Interviewer: The target is a formiminotransferase-containing protein from an Elusimicrobiota bacterium, possibly just one domain of it: MGLVECVPNFSEGQNDEVISQITNAMGSVKGIKILDIEKDPNHNRCVISFVGSEDVVVEAAFKGIKKSI

The starting antibody Fv is: VH: EVQLEESGPELVKPGASVKISCKASGYTITAYTMNWLRQKPGQGLEWIGWVKSGLENYNEKFKDKATLTADTSSSIVYMHLSSLTSDDNAVYFCTRDNDDGAIEYWGEGTLLTVSS VL: DILMTQTPLSLPVSLGDQASISCRSSQSLETIFGNSGLEWYLQKPGQSPTLLIYKASNRASGVPDRFSGSGSGTDFTLKISRVEAEDLGVYYCFQDRYQAETFGAGTKLEVK

Folding the sequences together gives this model.
């Protein structure tokens, strides 16, 4: 029942609406908490940190990747 | 045996705050997700938020209304409700999820009445 | 938020009848693991809800086998093969796949 933290990177660091769409998709999964969003506009990259149980974090990562495509 | 014992009914004035408690026994409260839900008179159920292992998350509708905390040493989970109005009149349930994420254990409910 | 639509909202029955309650979600509740985050709860008058079915079709501990759940994706059904007096009350479907978790409006099972 341990919590797992995931720290994925996405290729969007400037458009706040796109970053918000990715974050919302990941945070929509039950049991997920978004911990932090770090933007790097110079490299057009963001890092979205989140935490949840093992199965839940896999689901959230999938939704984040799917939304980013 | 898992038991959830909620604090007793509350009668408060508009604009006040209240802190409802839920004492858990029969398990380690950090091991399972606990929730708060409400049921307005004659209406269905609404999920307010969860707490687990020092983390909490909220239904966006309740982010400015509710604050969830836990005292693991006493096995008590709390919900603080602020800026109360008659719209907050409801029975408030504390609950615990099972291993599959379903709500297996329910407290008896705490009736909150905000006098107009 | 995920909208959960229950039909019917009121279901009058004679004791001994079969009852069927439908729940439809506005989005698929299927996880990447192939199960569905759908539960059924019964709230008897003056009581807290109790869990009947989880993951669409699994009976909770102590629930009689006259209760069965089926469905996947967006369409789910609760059936009671022979309604007993103890089964009267309001039935709620609930999705726990997405936050905010949401309930259907309820189906009141009552004697006609």
């Amino acid at each position: 029942m341990g919590l797992v933290e995931c720290v994925p990177n996405f290729s969007e660091g400037q458009n706040d609406e796109v970053i918000s769409q990715i974050t919302n998709a990941m945070g929509s999964v039950k049991g997920i908490k978004i911990l932090d969003i770090e933007k790097d506009p110079n490299h057009n990259r963001c890092v979205i940190s989140f935490v949840g149980s093992e199965d839940v974090v896999v689901e959230a990562a999938f939704k984040g990747i799917k939304k980013s495509i | 045996e898992v038991q959830l014992e909620e604090s007793g009914p509350e009668l408060v004035k508009p604009g006040a705050s209240v802190k409802i408690s839920c004492k858990a026994s029969g398990y380690t409260i950090t091991a399972y997700t606990m929730n708060w839900l409400r049921q307005k008179p004659g209406q269905g159920l609404e999920w307010i938020g969860w707490v687990k292992s020092g983390l909490e998350n909220y239904n966006e509708k309740f982010k400015d209304k509710a604050t969830l905390t836990a005292d693991t040493s006493s096995s008590i989970v709390y919900m603080h409700l602020s800026s109360l109005t008659s719209d907050d009149n409801a029975v408030y349930f504390c609950t615990r999820d099972n291993d599959d994420g379903a709500i297996e254990y329910w407290g008896e409910g705490t009736l909150l009445t905000v006098s107009s | 938020d995920i909208l959960m639509t229950q039909t019917p909202l009121s279901l009058p029955v004679s004791l001994g009848d079969q009852a069927s309650i439908s729940c439809r979600s506005s989005q698929s509740l299927e996880t990447i693991f192939g199960n569905s985050g759908l539960e059924w709860y019964l709230q008897k008058p003056g009581q807290s809800p109790t869990l009947l079915i989880y993951k669409a079709s699994n009976r909770a501990s102590g629930v009689p086998d006259r209760f069965s759940g089926s469905g996947s994706g967006t369409d789910f059904t609760l059936k009671i093969s022979r309604v007993e007096a103890e089964d009267l009350g309001v039935y709620y479907c609930f999705q726990d796949r997405y936050q905010a978790e949401t309930f259907g409006a309820g189906t009141k099972l009552e004697v006609k």

Designer: All structures and binding changes here are computed predictions, not measurements.

Interviewer: Would you expect H:alanine 31 to lysine to help this binder engage the target?

Designer: No, predicted engagement is about the same. H: and L: mark the antibody's heavy and light chains, each numbered sequentially, and target residues have no prefix. H:Ala31, in CDR-H1, only grazes Met1, and lysine finds no lasting partner. The edit is dropped.

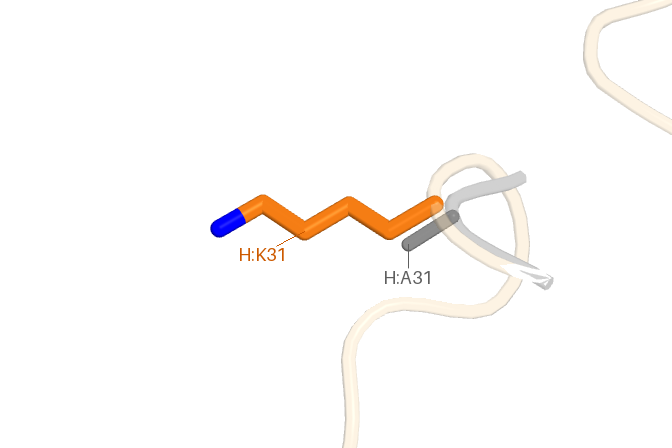
H:alanine 31 to lysine, with no target residue near enough to draw; close-ups show old side chains in gray, new ones in orange and target residues in blue. Dashes in these pictures mark polar contacts in a single prediction; the text goes by what most predictions agree on, which may be fewer bonds.

Interviewer: Do L:tyrosine 98 to aspartate and L:glutamine 99 to glutamate render the binder less effective?

Designer: Yes, far less effective in the prediction. In CDR-L3, L:Tyr98 lies against Ser28 and Lys63 and hydrogen-bonds to that lysine, while L:Gln99 hydrogen-bonds to the backbone of Gly27, Ser28, Val29 and Ile32. The variant has no reliable pose. Glutamate cannot donate hydrogen bonds as glutamine does, and aspartate lacks the ring, so either could be responsible.

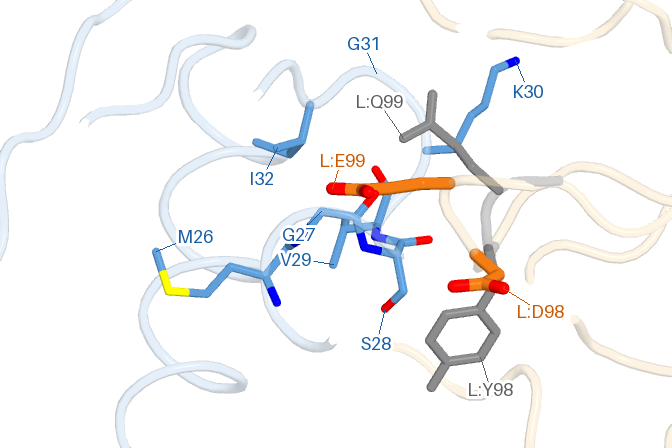
L:tyrosine 98 to aspartate and L:glutamine 99 to glutamate, overlaid on the earlier pose beside Met26 through Ile32.

Interviewer: Is a design with H:alanine 31 to tryptophan and L:tyrosine 98 to threonine likely to gain or lose affinity?

Designer: Likely to lose it, by the prediction. Its placement is uncertain, so I can only infer why. Threonine is probably too short to replace tyrosine against Ser28 and Lys63, though the bulky tryptophan near Met1 could also matter. The starting design stays.

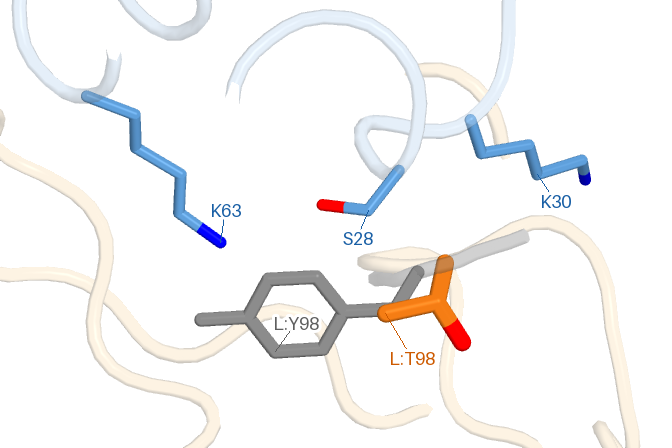
L:tyrosine 98 to threonine, with Ser28, Lys30 and Lys63.

Interviewer: Would L:aspartate 96 to serine with L:glutamate 101 to asparagine make a stronger or a weaker candidate?

Designer: Much stronger, the model suggests. L:Glu101 only rests against Lys30, whereas asparagine also hydrogen-bonds to it. Position L:96 hardly reaches that lysine before or after. Lys30 loses a hydrogen bond to the H:Gly101 backbone but gains one to H:Asn35, plus packing from H:Trp47 and H:Trp50. Removing two acids near a lysine sounds unfavorable, yet it seems to let the side chain settle into a snugger pocket. With both edits, this becomes the best design so far.

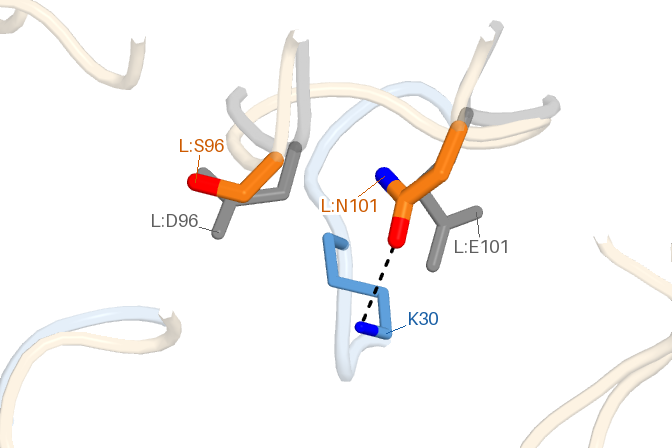
L:aspartate 96 to serine and L:glutamate 101 to asparagine, around Lys30.

Interviewer: Does L:threonine 31 to alanine represent an improvement in binding?

Designer: No, a predicted regression. Both side chains merely brush Glu59, so the contacts don't explain it. Threonine may help shape CDR-L1, and it stays.

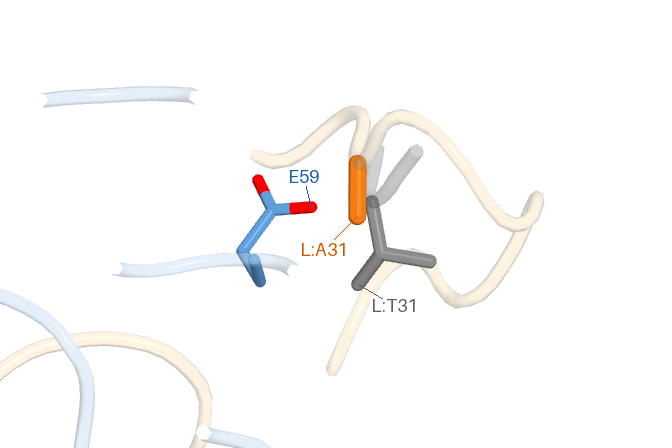
L:threonine 31 to alanine, near Glu59.

Interviewer: Would you expect L:asparagine 101 to aspartate to help engagement?

Designer: No, it is predicted to hinder it. Aspartate is nearly the same shape, but holds no steady contact where asparagine bonded to Lys30. That lysine also loses its hydrogen bond to H:Asn35 and its salt bridge to H:Asp97, and L:Tyr98 no longer packs against Lys63. New packing from H:Trp50 on Lys33 and H:Lys52 on Leu3 doesn't compensate. I infer that this pocket prefers a neutral amide to another charge.

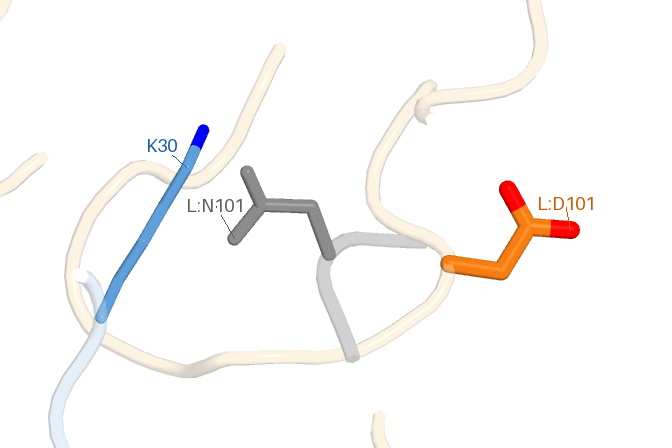
L:asparagine 101 to aspartate, with Lys30.

Interviewer: Does L:glutamine 99 to leucine render the binder less effective?

Designer: Yes, the model makes it far less effective and cannot place it with confidence. Glutamine nestles against Ser28, Val29 and Lys30 while bonding to the backbone of Gly27, Val29 and Ile32. Leucine offers similar bulk but no side-chain hydrogen bonds, which probably leaves those backbone groups unsatisfied.

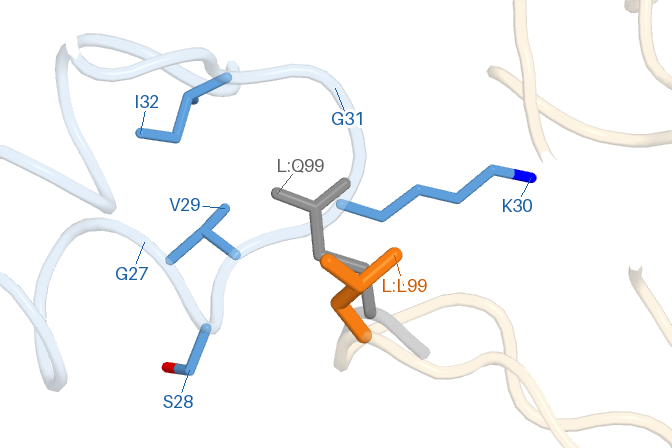
L:glutamine 99 to leucine, beside Gly27 through Ile32.

Interviewer: Assess whether L:tyrosine 98 to glycine is likely to gain or lose affinity.

Designer: A large loss is predicted, with no dependable pose. Glycine removes the ring lying against Ser28 and Lys63 and may also loosen the loop. As a lone edit, it shows that this tyrosine matters in its own right.

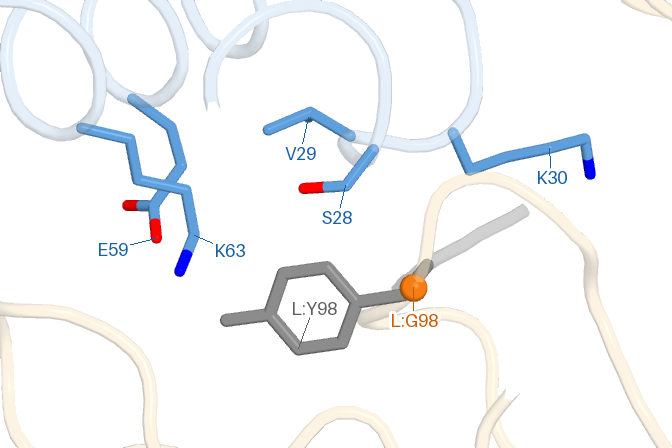
L:tyrosine 98 to glycine, overlaid on the earlier pose with Ser28, Val29, Lys30, Glu59 and Lys63.

Interviewer: Would H:threonine 33 to alanine with L:isoleucine 32 to valine be a stronger or a weaker candidate?

Designer: Much weaker, it seems from the model, and its position on the target is uncertain. H:Thr33 is only just within reach of Lys30, while L:Ile32 sits on a helix, against Val58, Glu59 and Phe62. Trimming them might weaken the helix packing or the rim of the lysine pocket, but I can't separate the two.

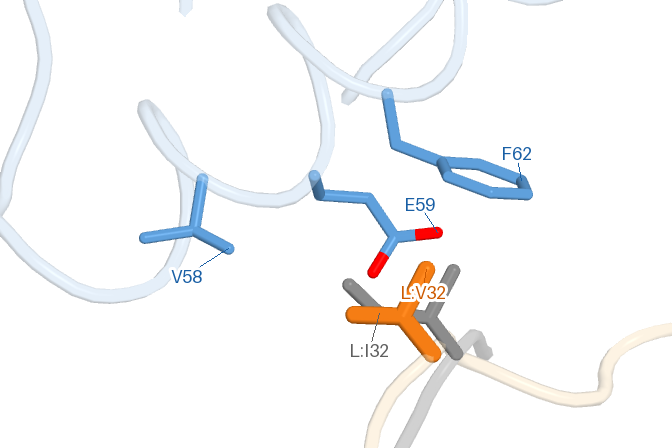
L:isoleucine 32 to valine, with Val58, Glu59 and Phe62.

Interviewer: Does L:isoleucine 32 to glycine with L:phenylalanine 33 to methionine represent an improvement?

Designer: No, a computed regression. Glycine gives up isoleucine's helix packing and only skims Lys66. Methionine reaches Phe62, whereas phenylalanine had lightly touched Asp55 and Val58, but this apparently doesn't make up the difference. H:Lys52 also loses its hydrogen bond to the target's Ser53. Neither edit is kept.

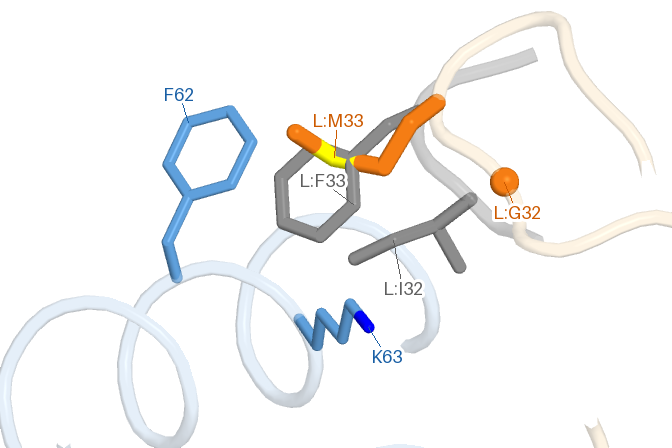
L:isoleucine 32 to glycine and L:phenylalanine 33 to methionine near Phe62 and Lys63, with the old binder overlaid on the new pose.

Interviewer: Would you expect H:leucine 55 to phenylalanine to help engagement?

Designer: Yes, the prediction says it should. In CDR-H2, leucine contacts Leu3, Lys33 and Val51. Phenylalanine keeps Leu3 and Val51 and trades Lys33 for Leu35, so the larger ring plausibly covers this hydrophobic patch better. H:Trp50 also gains packing on Ile32 and Lys33, and H:Lys52 on Leu3. This is now the best design so far.

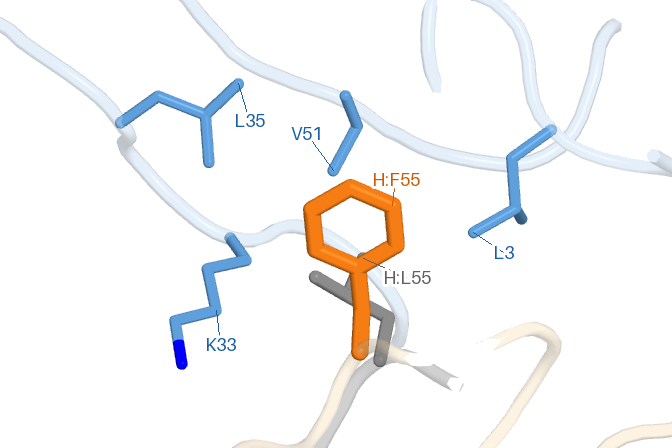
H:leucine 55 to phenylalanine, among Leu3, Lys33, Leu35 and Val51.

Interviewer: Do L:tyrosine 98 to phenylalanine and L:asparagine 101 to glutamate render the binder less effective?

Designer: Yes, less effective as modelled. Phenylalanine keeps Ser28 but, lacking the hydroxyl, loses the hydrogen bond to Lys63, along with the packing there. Glutamate still touches Lys30 without bonding to it. That lysine returns to the H:Gly101 backbone and leaves H:Asn35, H:Trp47 and H:Trp50. This fits a preference for asparagine at L:101, although either edit may contribute.

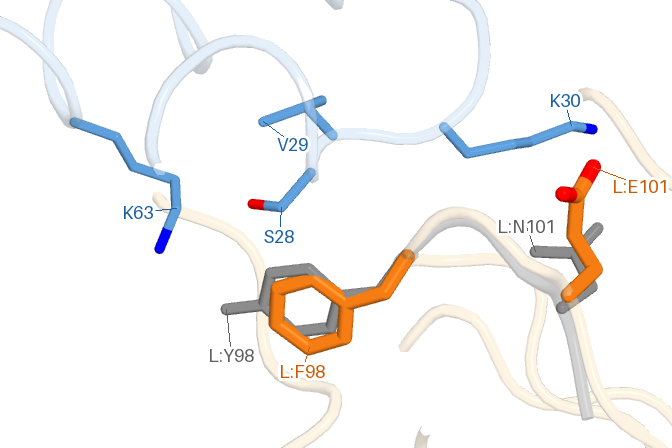
L:tyrosine 98 to phenylalanine and L:asparagine 101 to glutamate, with Ser28, Val29, Lys30 and Lys63.

Interviewer: Is H:lysine 52 to phenylalanine with L:arginine 97 to leucine likely to gain or lose affinity?

Designer: A large gain is predicted. H:Lys52 packs against Leu3 and hydrogen-bonds to the target's Ser53; phenylalanine gives up that bond but lies across Gly2, Leu3 and Ser53. L:Arg97 forms a salt bridge with Glu59, yet sits near the positive Lys63. Leucine packs against Glu59 instead and keeps the backbone hydrogen bond to Lys30. Better packing, relief of repulsion or both could explain it. Both edits enter the best design so far.

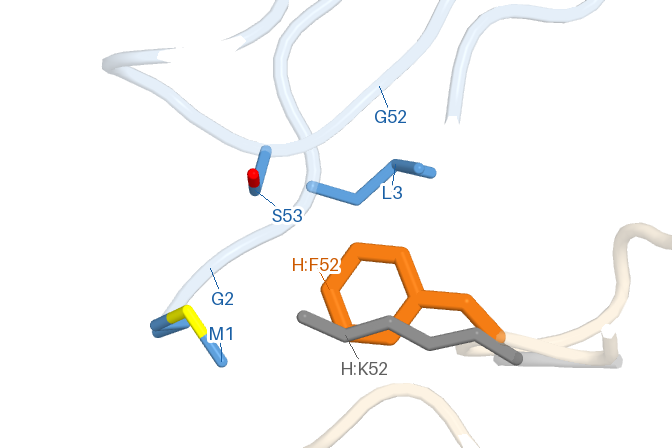
H:lysine 52 to phenylalanine, with Met1, Gly2, Leu3, Gly52 and Ser53.

Interviewer: Would H:serine 53 to asparagine with L:isoleucine 32 to arginine be a stronger or a weaker candidate?

Designer: Far weaker, in the prediction, with no trustworthy pose. H:Ser53 rests against Leu3, where asparagine might be crowded. L:Ile32 packs against Glu59 and Phe62 and bonds to Glu59 through its backbone. Arginine could in principle pair with that glutamate, but may fit the nonpolar surface poorly. Either edit could be the cause.

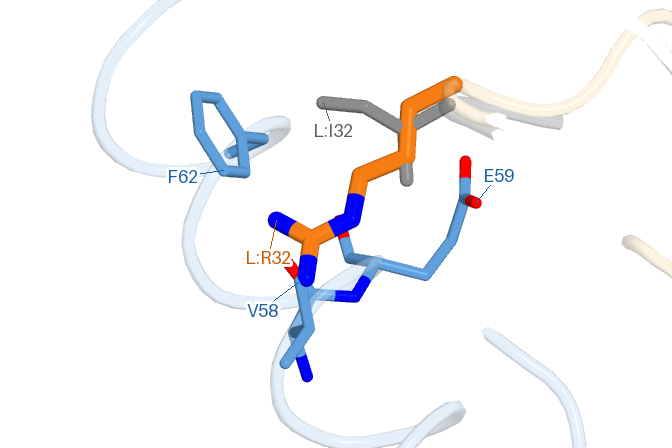
L:isoleucine 32 to arginine, overlaid on the earlier pose with Val58, Glu59 and Phe62.

Interviewer: Does H:tryptophan 50 to phenylalanine with H:phenylalanine 52 to leucine represent an improvement?

Designer: No, a large predicted regression. Tryptophan spans Lys30 through Lys33, while phenylalanine covers only Lys30 and Gly31. Leucine at H:52 retains Leu3 but loses Gly2 and Ser53. The salt bridge from H:Glu56 to Lys33 goes too. Together, the smaller side chains seem to cover too little surface.

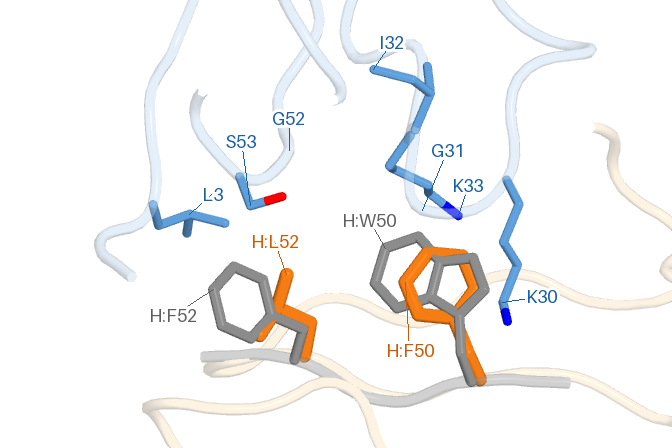
H:tryptophan 50 to phenylalanine and H:phenylalanine 52 to leucine, with Leu3, Lys30 through Lys33, Gly52 and Ser53.

Interviewer: Would you expect H:tryptophan 50 to asparagine with H:aspartate 97 to glutamine to help engagement?

Designer: No, they are predicted to hinder it severely, and no convincing pose emerges. One removes the broad ring along Lys30 through Lys33, and the other the CDR-H3 charge that pairs with Lys30. Both plausibly undermine the same pocket, in proportions I can't tell.

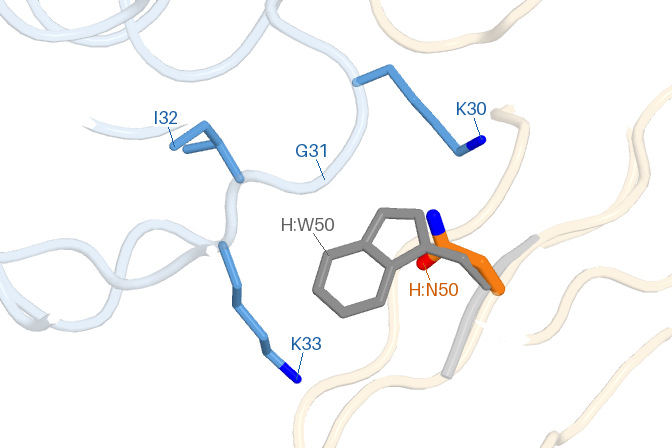
H:tryptophan 50 to asparagine, overlaid on the earlier pose with Lys30 through Lys33.

Interviewer: Which design is best overall?

Designer: The one carrying H:Phe52, H:Phe55, L:Ser96, L:Leu97 and L:Asn101. It has a confidently modelled interface and is predicted to bind far better than the start: VH: EVQLEESGPELVKPGASVKISCKASGYTITAYTMNWLRQKPGQGLEWIGWVFSGFENYNEKFKDKATLTADTSSSIVYMHLSSLTSDDNAVYFCTRDNDDGAIEYWGEGTLLTVSS VL: DILMTQTPLSLPVSLGDQASISCRSSQSLETIFGNSGLEWYLQKPGQSPTLLIYKASNRASGVPDRFSGSGSGTDFTLKISRVEAEDLGVYYCFQSLYQANTFGAGTKLEVK

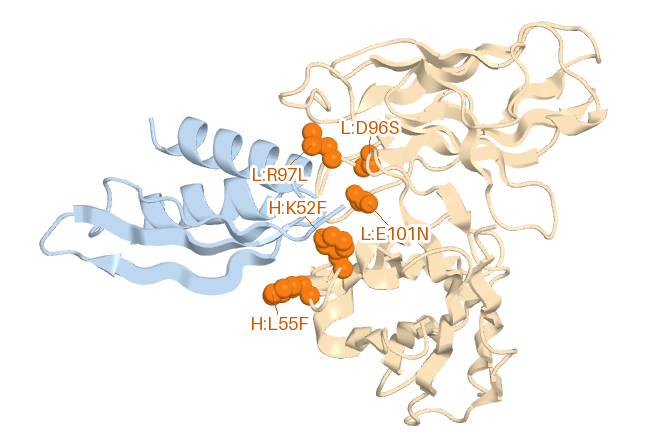
The final complex, with the target in pale blue, the binder in pale orange and side chains that differ from the start as orange spheres.

Interviewer: What does this target want from a binder?

Designer: The predictions favor enclosing Lys30 with a charged partner at H:Asp97, neutral amides at H:Asn35 and L:Asn101, and aromatic walls from H:Trp47 and H:Trp50. The surrounding backbone suits the hydrogen-bonding amide of L:Gln99, with L:Tyr98 bridging Ser28 and Lys63 and H:Glu56 pairing with Lys33.

On either side, they favor nonpolar packing: rings at H:52 and H:55 over the patch around Leu3, and L:Ile32 and L:Leu97 against the helix at Glu59. Residues that changed together, including L:Ser96, H:Phe52 and L:Leu97, have less certain individual value.

They argue against an acid at L:101, losing the amide at L:99 or the tyrosine at L:98, and combinations that shrink H:Trp50 or replace L:Ile32. An opposite charge nearby is not enough; fit and hydrogen bonding appear to matter at least as much.